# Mutating a minibinder against an anti-sigma factor antagonist

Target, an anti-sigma factor antagonist: MSTTFTARDDGDALIIHFDSPAGLNDFRNSSLRDSLYAAVQERETPQVALDLEQIDYLSSSGVAILVGLKRRIDTRNGKLVLFRVQPVVSDLLKVMKLDRYFPITADEPSALAALRPVPTN

Starting minibinder: MLTEEEKEEIYDVAEELFIEADKKGRLIPTMEELYEFLRKNGVSEEVIEALAKLMKEKGSTGESVLGELYVNLN

A model of the two together, with the target as the first chain:
């Protein structure tokens, strides 16, 4: 329970919040990983904002899960934005050259704005 | 030349490698570890050689195995 994520809808956006670092970083919890992937794959075109406030480190599992999530979203022509990312996490993404593939915003309103489609007239 | 099916297999195996690395307390596997893990999981030498050639042609340093895979396979 306390090591899970919560998911909620805000219009077309899916907002996912991790309740602790273990929710993203725990290699022993394949059920949690499967649930996370399923939550985005239920959607035809996932528009996902990932709240990383509680995530103060990334393990090898955490990195793999973020990439796996991005792949599953991109396959469905969706979008993934991260917000409330702690400096240690954003620095690690930069070192791994993943920062350009994970857009980061400061807060939830900015993340939701980044998920909105660009108007096409 | 890597097919879309071969690319997906590479990604799936790479995910497992990172999870296995976490079990051992490691953060970032090397490209050589990826190639060996692909062999262990039944990926042909022909596919591994094609991947290695592509990574070299793209100037990959191996500093970011998953990031460089994502860039170079897409």
């Amino acid at each position: 329970m306390s090591t899970t994520f919560t998911a909620r809808d805000d219009g077309d956006a899916l907002i996912i919040h991790f309740d602790s670092p273990a929710g993203l970083n725990d290699f022993r919890n394949s059920s949690l990983r499967d649930s996370l992937y399923a939550a985005v794959q239920e959607r035809e075109t996932p528009q996902v904002a990932l709240d990383l406030e509680q995530i103060d480190y990334l393990s090898s599992s955490g990195v793999a899960i973020l990439v796996g999530l991005k792949r599953r979203i991109d396959t469905r022509n969706g979008k993934l934005v991260l917000f409330r990312v702690q400096p240690v996490v954003s620095d690690l993404l930069k070192v791994m050259k993943l920062d350009r593939y994970f857009p980061i915003t400061a807060d939830e309103p900015s993340a939701l704005a980044a998920l909105r489609p660009v108007p096409t007239n | 030349m890597l097919t879309e099916e071969e690319k997906e297999e590479i990604y799936d195996v790479a995910e497992e490698l990172f999870i296995e690395a976490d079990k051992k307390g490691r953060l970032i596997p090397t490209m050589e570890e990826l190639y060996e893990f692909l062999r262990k999981n039944g990926v042909s030498e022909e596919v591994i050689e094609a991947l290695a050639k592509l990574m070299k042609e793209k100037g990959s340093t191996g500093e970011s195995v998953l990031g460089e895979l994502y860039v170079n396979l897409n």

All structures and binding effects described here were inferred by computation, not measured.

## Trial 1: Y11F

The bottom line on Y11F, in the binder's first helix, was essentially unaffected predicted binding. Tyrosine had rested against target R71, and phenylalanine kept that contact while also reaching target V67. Elsewhere, binder L27 lost its packing against target S59 and L92, and binder I28 left target M96. The hydroxyl seemed dispensable, but the starting design remained the running best.

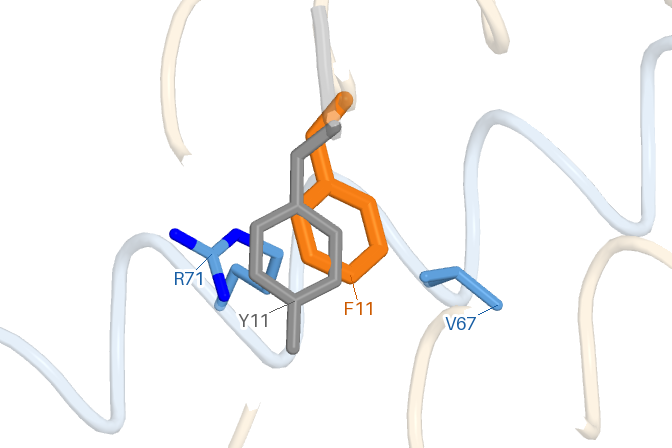
Y11F beside target V67 and R71, with the old side chain in gray, the new one in orange and target residues in blue. Dashes in these pictures mark polar contacts in a single prediction; the text goes by what most predictions agree on, which may be fewer bonds.

## Trial 2: R26V

There was reason to expect that the loop mutation R26V made binding neither much stronger nor much weaker. Both residues hydrogen-bonded to target S60 through their own backbone, which probably explained why such different side chains were interchangeable. The mutation was not kept.

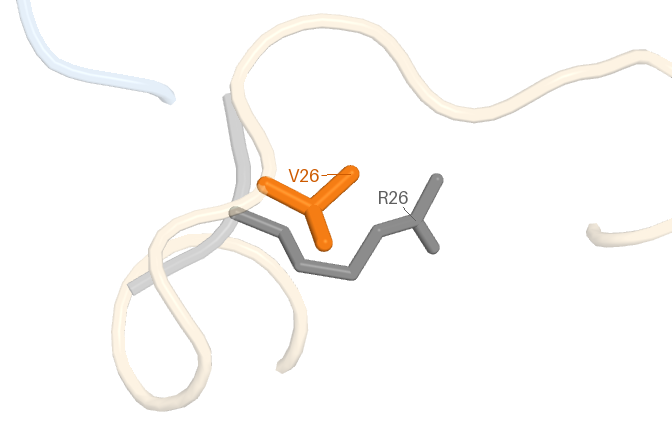
R26V, with no target residue near enough to be drawn.

## Trial 3: Y11L

Model output for Y11L indicated improved binding to the target. Leucine lay against target R71, as tyrosine had. Farther away, binder I28 gained contact with target V95, and binder V65 with target M96 and K97, while binder E15 let go of target R33 and Y37. The smaller, nonaromatic side chain may have let the binder settle differently. This design became the running best.

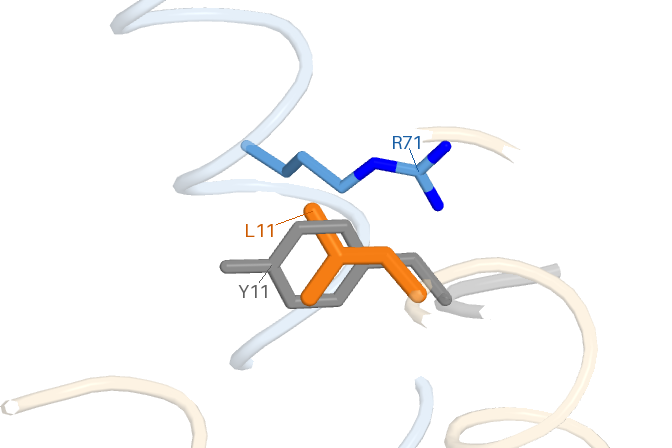
Y11L beside target R71.

## Trial 4: D12Y

On the matter of D12Y, in the first helix, predicted binding suffered. Aspartate had formed a salt bridge with target R71, whereas tyrosine only grazed it. A neutral ring apparently could not replace a negative charge beside this arginine, and binder D12 stayed.

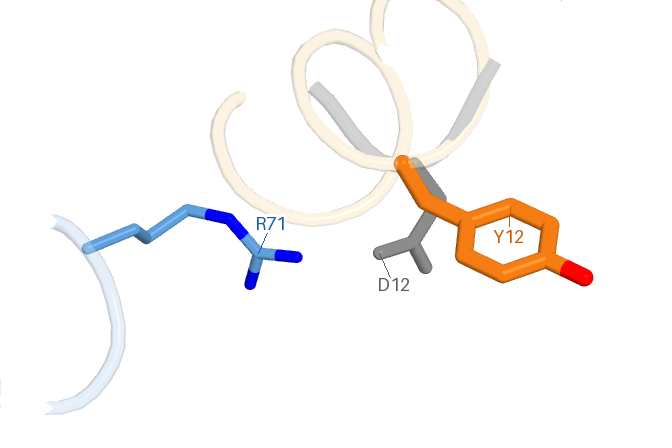
D12Y beside target R71.

## Trial 5: L11W and V65E

The bottom line on L11W in the first helix, with V65E in the loop before the fourth, was far poorer predicted binding. Tryptophan touched target V67 as well as R71, but binder E15 lost its salt bridges to target R71 and R72, pairing with target R33 instead. Binder E65 kept valine's contact with target K97 but not with M96. Either the bulky ring or the loss of nonpolar packing could have been responsible. Both mutations were dropped.

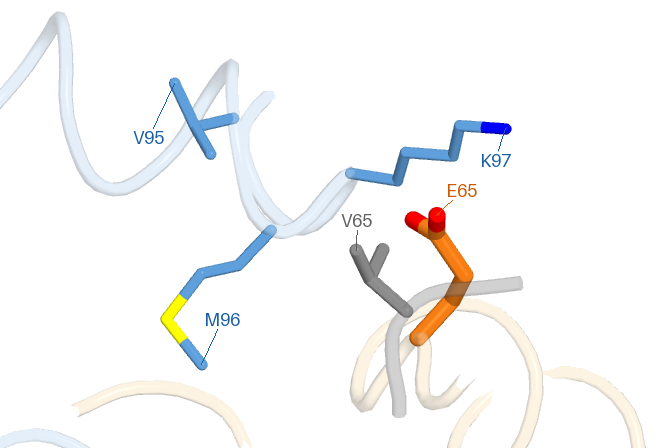
V65E with target V95, M96 and K97.

## Trial 6: L27D

There was reason to expect that L27D, in the loop after the first helix, made binding weaker. Leucine had nestled against target S59 and M96, with its backbone hydrogen-bonded to target S60. Aspartate held no lasting contact, and binder F18 also came away from target V63 and A64. A short, charged side chain probably suited the methionine's surroundings poorly. Leucine was retained.

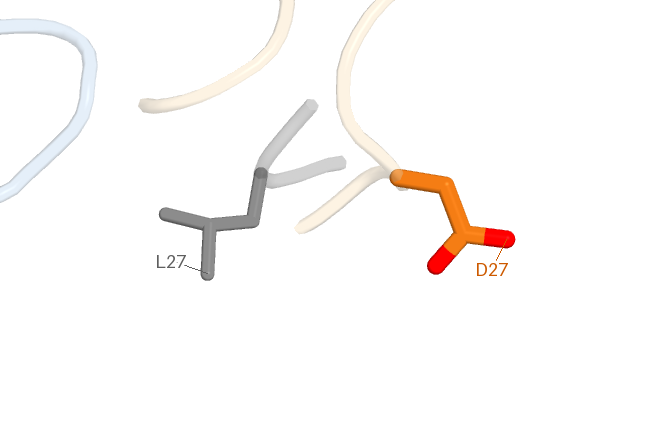
L27D, with the old binder superimposed on the new pose and no target residue near enough to be drawn.

## Trial 7: V65P and Y70F

Model output for V65P in the loop, together with Y70F in the fourth helix, pointed to improved binding. Proline still met target M96 and K97, and phenylalanine still met target V67, L98 and Y101, so these contacts did not explain the gain. Proline may have stiffened the loop, or a ring without a hydroxyl may have suited the largely nonpolar patch. Neither could be credited alone, and both joined Y11L in the running best.

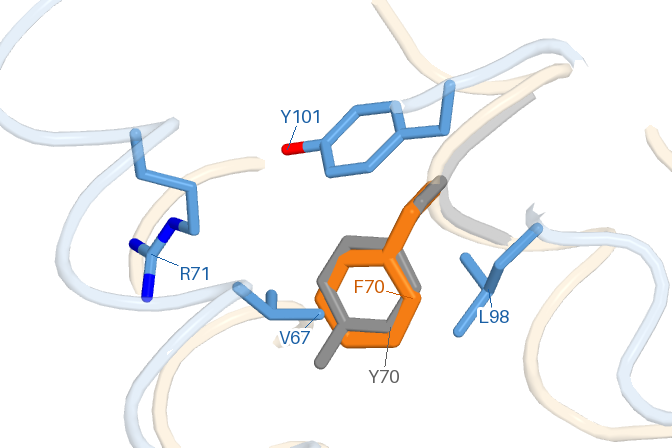
Y70F among target V67, R71, L98 and Y101.

## Trial 8: F18Y

On the matter of F18Y, in the first helix, predicted binding improved. The ring stayed against target S60, V63 and A64. The backbones of binder Y18 and D22 gained hydrogen bonds to target S60, while that of binder L27 lost its own. Because the new bonds did not involve tyrosine's hydroxyl, the benefit may have come from a shift in how the helix sat. F18Y was added to the running best.

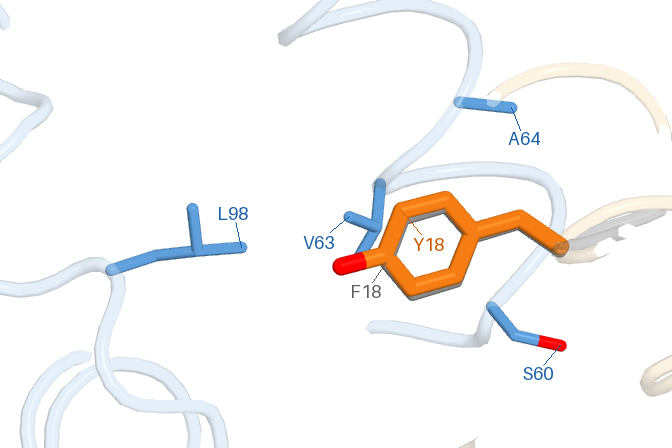
F18Y with target S60, V63, A64 and L98.

## Trial 9: D12E and E68F

The bottom line on D12E in the first helix, with E68F in the fourth, was poorer predicted binding. Binder E12 kept the negative charge but lost the salt bridge to target R71, suggesting that side-chain length mattered too. Binder F68 only brushed target K97, against which glutamate had packed. Either loss could have contributed, and neither mutation was kept.

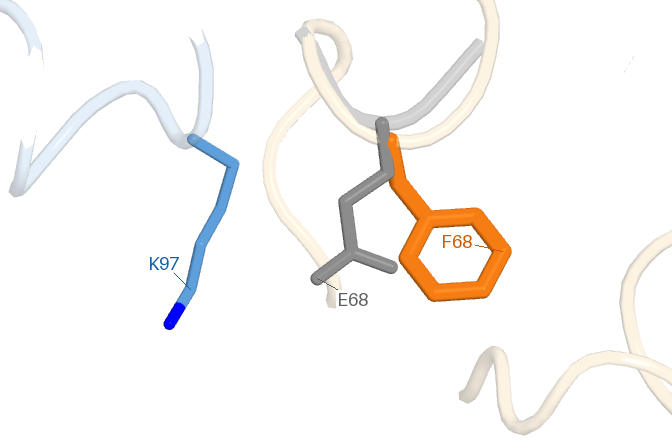
E68F beside target K97.

## Trial 10: E68F and L73F

There was reason to expect that E68F and L73F, both in the fourth helix, made binding much weaker. Binder position 68 lost its contact with target K97, and position 73 had no stable target contact before or after. Removing an acid near the lysine may have hurt, or the larger residue at 73 may have disturbed the binder's own packing. The contacts did not account for so large a drop. The pair was discarded.

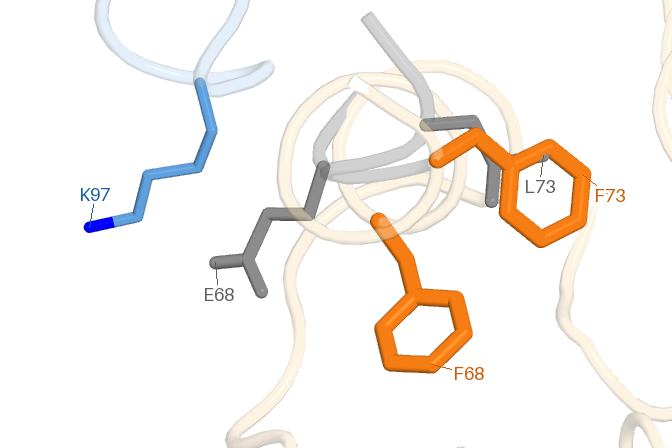
E68F and L73F with target K97.

## Trial 11: L27A and F70W

Model output for L27A in the loop and F70W in the fourth helix showed greatly impaired binding. Alanine no longer reached target S59 or M96. Tryptophan kept target V67 and Y101 but traded target L98 for K70 and R71. Each mutation thus gave up a hydrophobic partner, a plausible cost, although their effects could not be separated. The running best was unchanged.

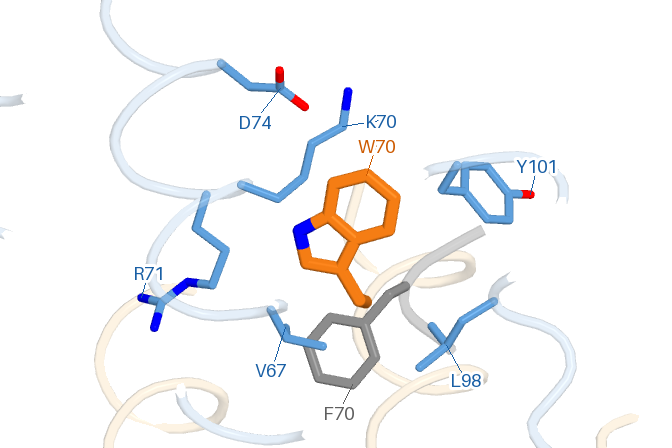
F70W among target V67, K70, R71, D74, L98 and Y101.

## Trial 12: D22T

On the matter of D22T, late in the first helix, predicted binding suffered. Aspartate had hydrogen-bonded to target S61 and, through its own backbone, to target S60. Threonine bonded to the backbones of those serines and touched target F27, while binder Y18 lost its backbone bond to target S60. Aspartate's arrangement of bonds may have fitted this site better, and it was retained.

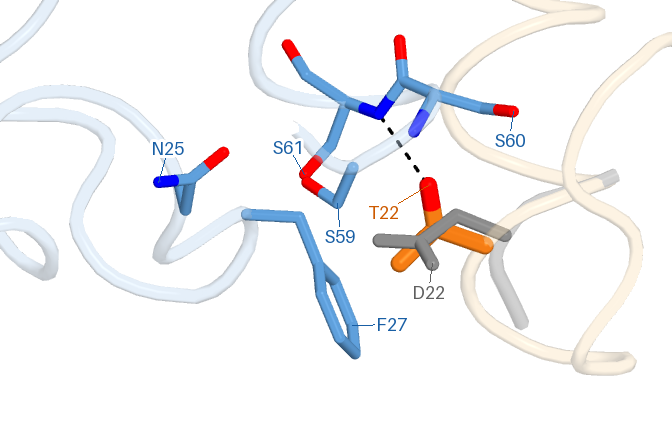
D22T with target N25, F27, S59, S60 and S61.

## Trial 13: F70T and V71W

The bottom line on F70T and V71W, neighbors in the fourth helix, was poorer predicted binding. Threonine kept contact with target Y101 but lost V67 and L98. Tryptophan leaned on target R100, whereas valine had met target Y101. Added bulk at one position apparently did not replace the ring removed next door. Neither mutation was carried forward.

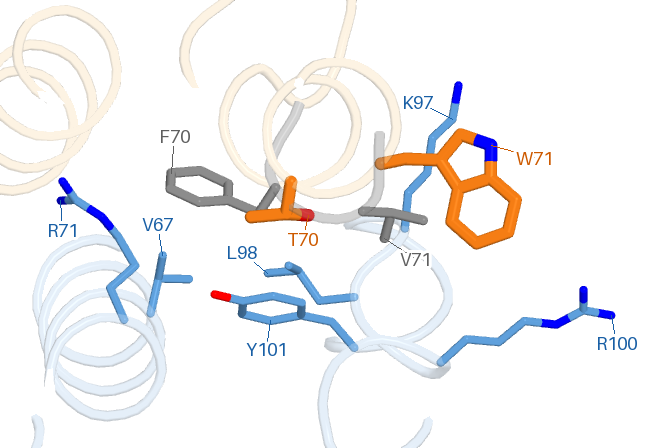
F70T and V71W with target V67, R71, K97, L98, R100 and Y101.

## Trial 14: L11Y

There was reason to expect that L11Y, which restored the starting residue in the first helix, made binding far weaker. Tyrosine still touched target R71, but binder E15 lost its packing against target V67 and R71, and binder Y18 lost its backbone bond to target S60. As in trial 3, this position seemed to act through the seating of the helix. Leucine stayed.

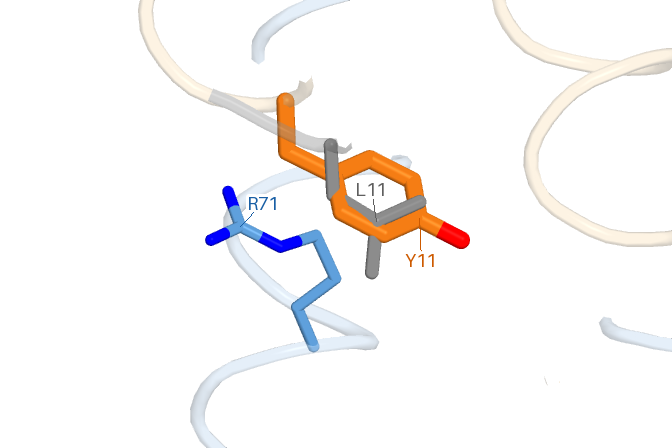
L11Y beside target R71.

## Trial 15: G67S

Model output for G67S, in the fourth helix, indicated severely impaired binding. Glycine had only skimmed target M96, K97 and L98. Serine hydrogen-bonded to the backbone of target M96 and pressed against L98, but binder E15 lost target V67, and binder Y18 lost target A64 and its bond to target S60. Even a small side chain may have wedged the surfaces out of register. The mutation was not kept.

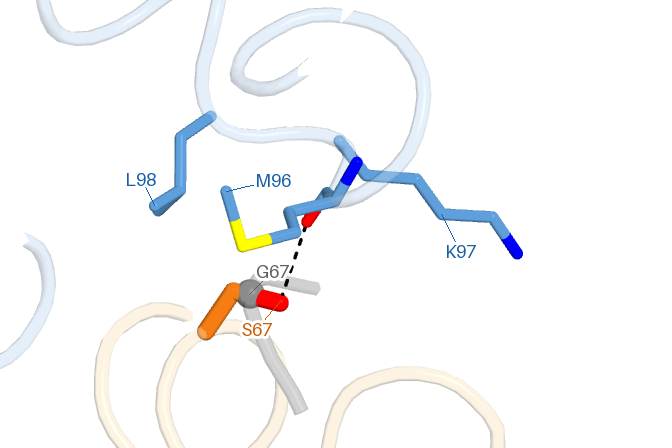
G67S with target M96, K97 and L98.

## Trial 16: G67F

On the matter of G67F, predicted binding suffered greatly. Phenylalanine lay against target K97 and L98, yet binder E15 and Y18 showed the same losses as with serine. Since a small polar group and a large nonpolar one fared alike, lack of room was the likeliest explanation. Glycine remained.

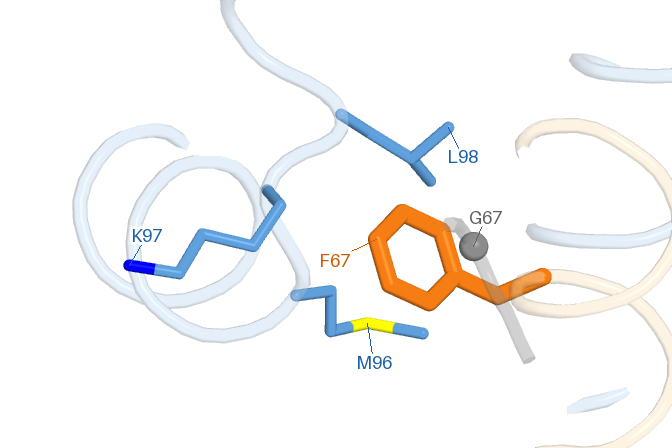
G67F with target M96, K97 and L98.

## Trial 17: E15Q and P65V

The bottom line on E15Q in the first helix, with P65V in the loop, was much poorer predicted binding. Glutamate had packed against target V67 and R71 and formed a salt bridge with the latter. Glutamine instead hydrogen-bonded to target R71 and the backbone of target A64. Valine kept proline's contacts with target M96 and K97. Lost charge, a looser loop or both might have mattered, and neither mutation was kept.

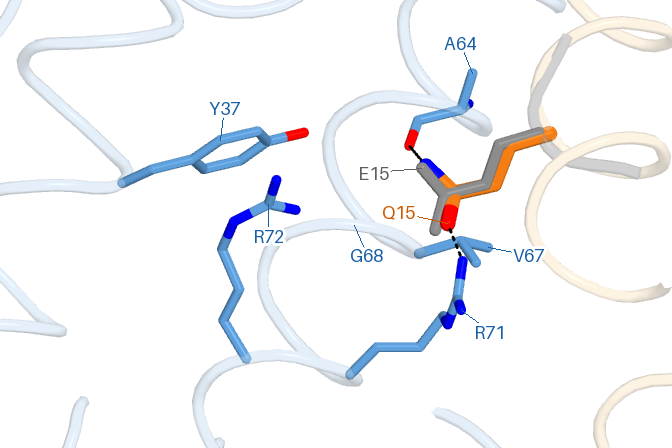
E15Q with target Y37, A64, V67, G68, R71 and R72.

## The resulting design

The overall best design came from trial 8 and carried Y11L, F18Y, V65P and Y70F. It was predicted to bind far better than the start, with a confidently modelled interface.

Its sequence: MLTEEEKEEILDVAEELYIEADKKGRLIPTMEELYEFLRKNGVSEEVIEALAKLMKEKGSTGESPLGELFVNLN

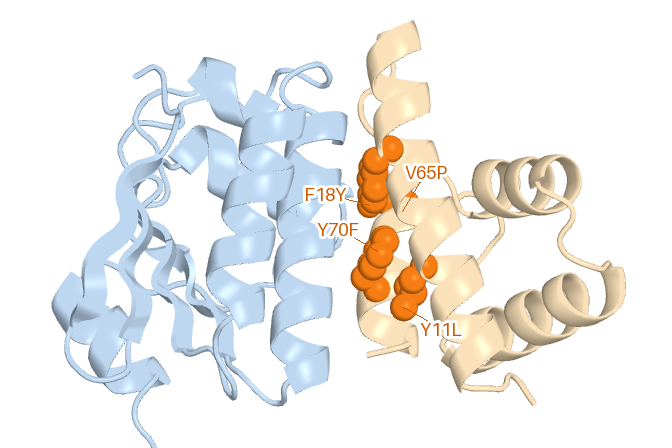
The whole final complex, with the target in pale blue, the binder in pale orange and the side chains that differ from the start as orange spheres.

## What this target wants from a binder

Along the binder's first helix, the predictions favored acidic residues facing target R71, supplied by E8, D12 and E15, although E8 was never varied. They preferred leucine to an aromatic ring at binder position 11. Around target S60 and S61, they favored binder Y18 over phenylalanine and binder D22 over threonine.

Elsewhere, the favored design relied largely on nonpolar packing. Binder L27, I28 and P65 gathered around target M96, and binder F70 covered target V67, L98 and Y101. The evidence for binder P65 and F70, and for keeping binder E15 and E68, came only from paired mutations. At binder position 67, the predictions strongly preferred glycine.

The models argued against breaking the salt bridges to target R71, making binder L27 short or charged, and filling the space at binder G67. They also cautioned against judging a mutation by its own new contacts, since local gains often came with losses elsewhere in the interface.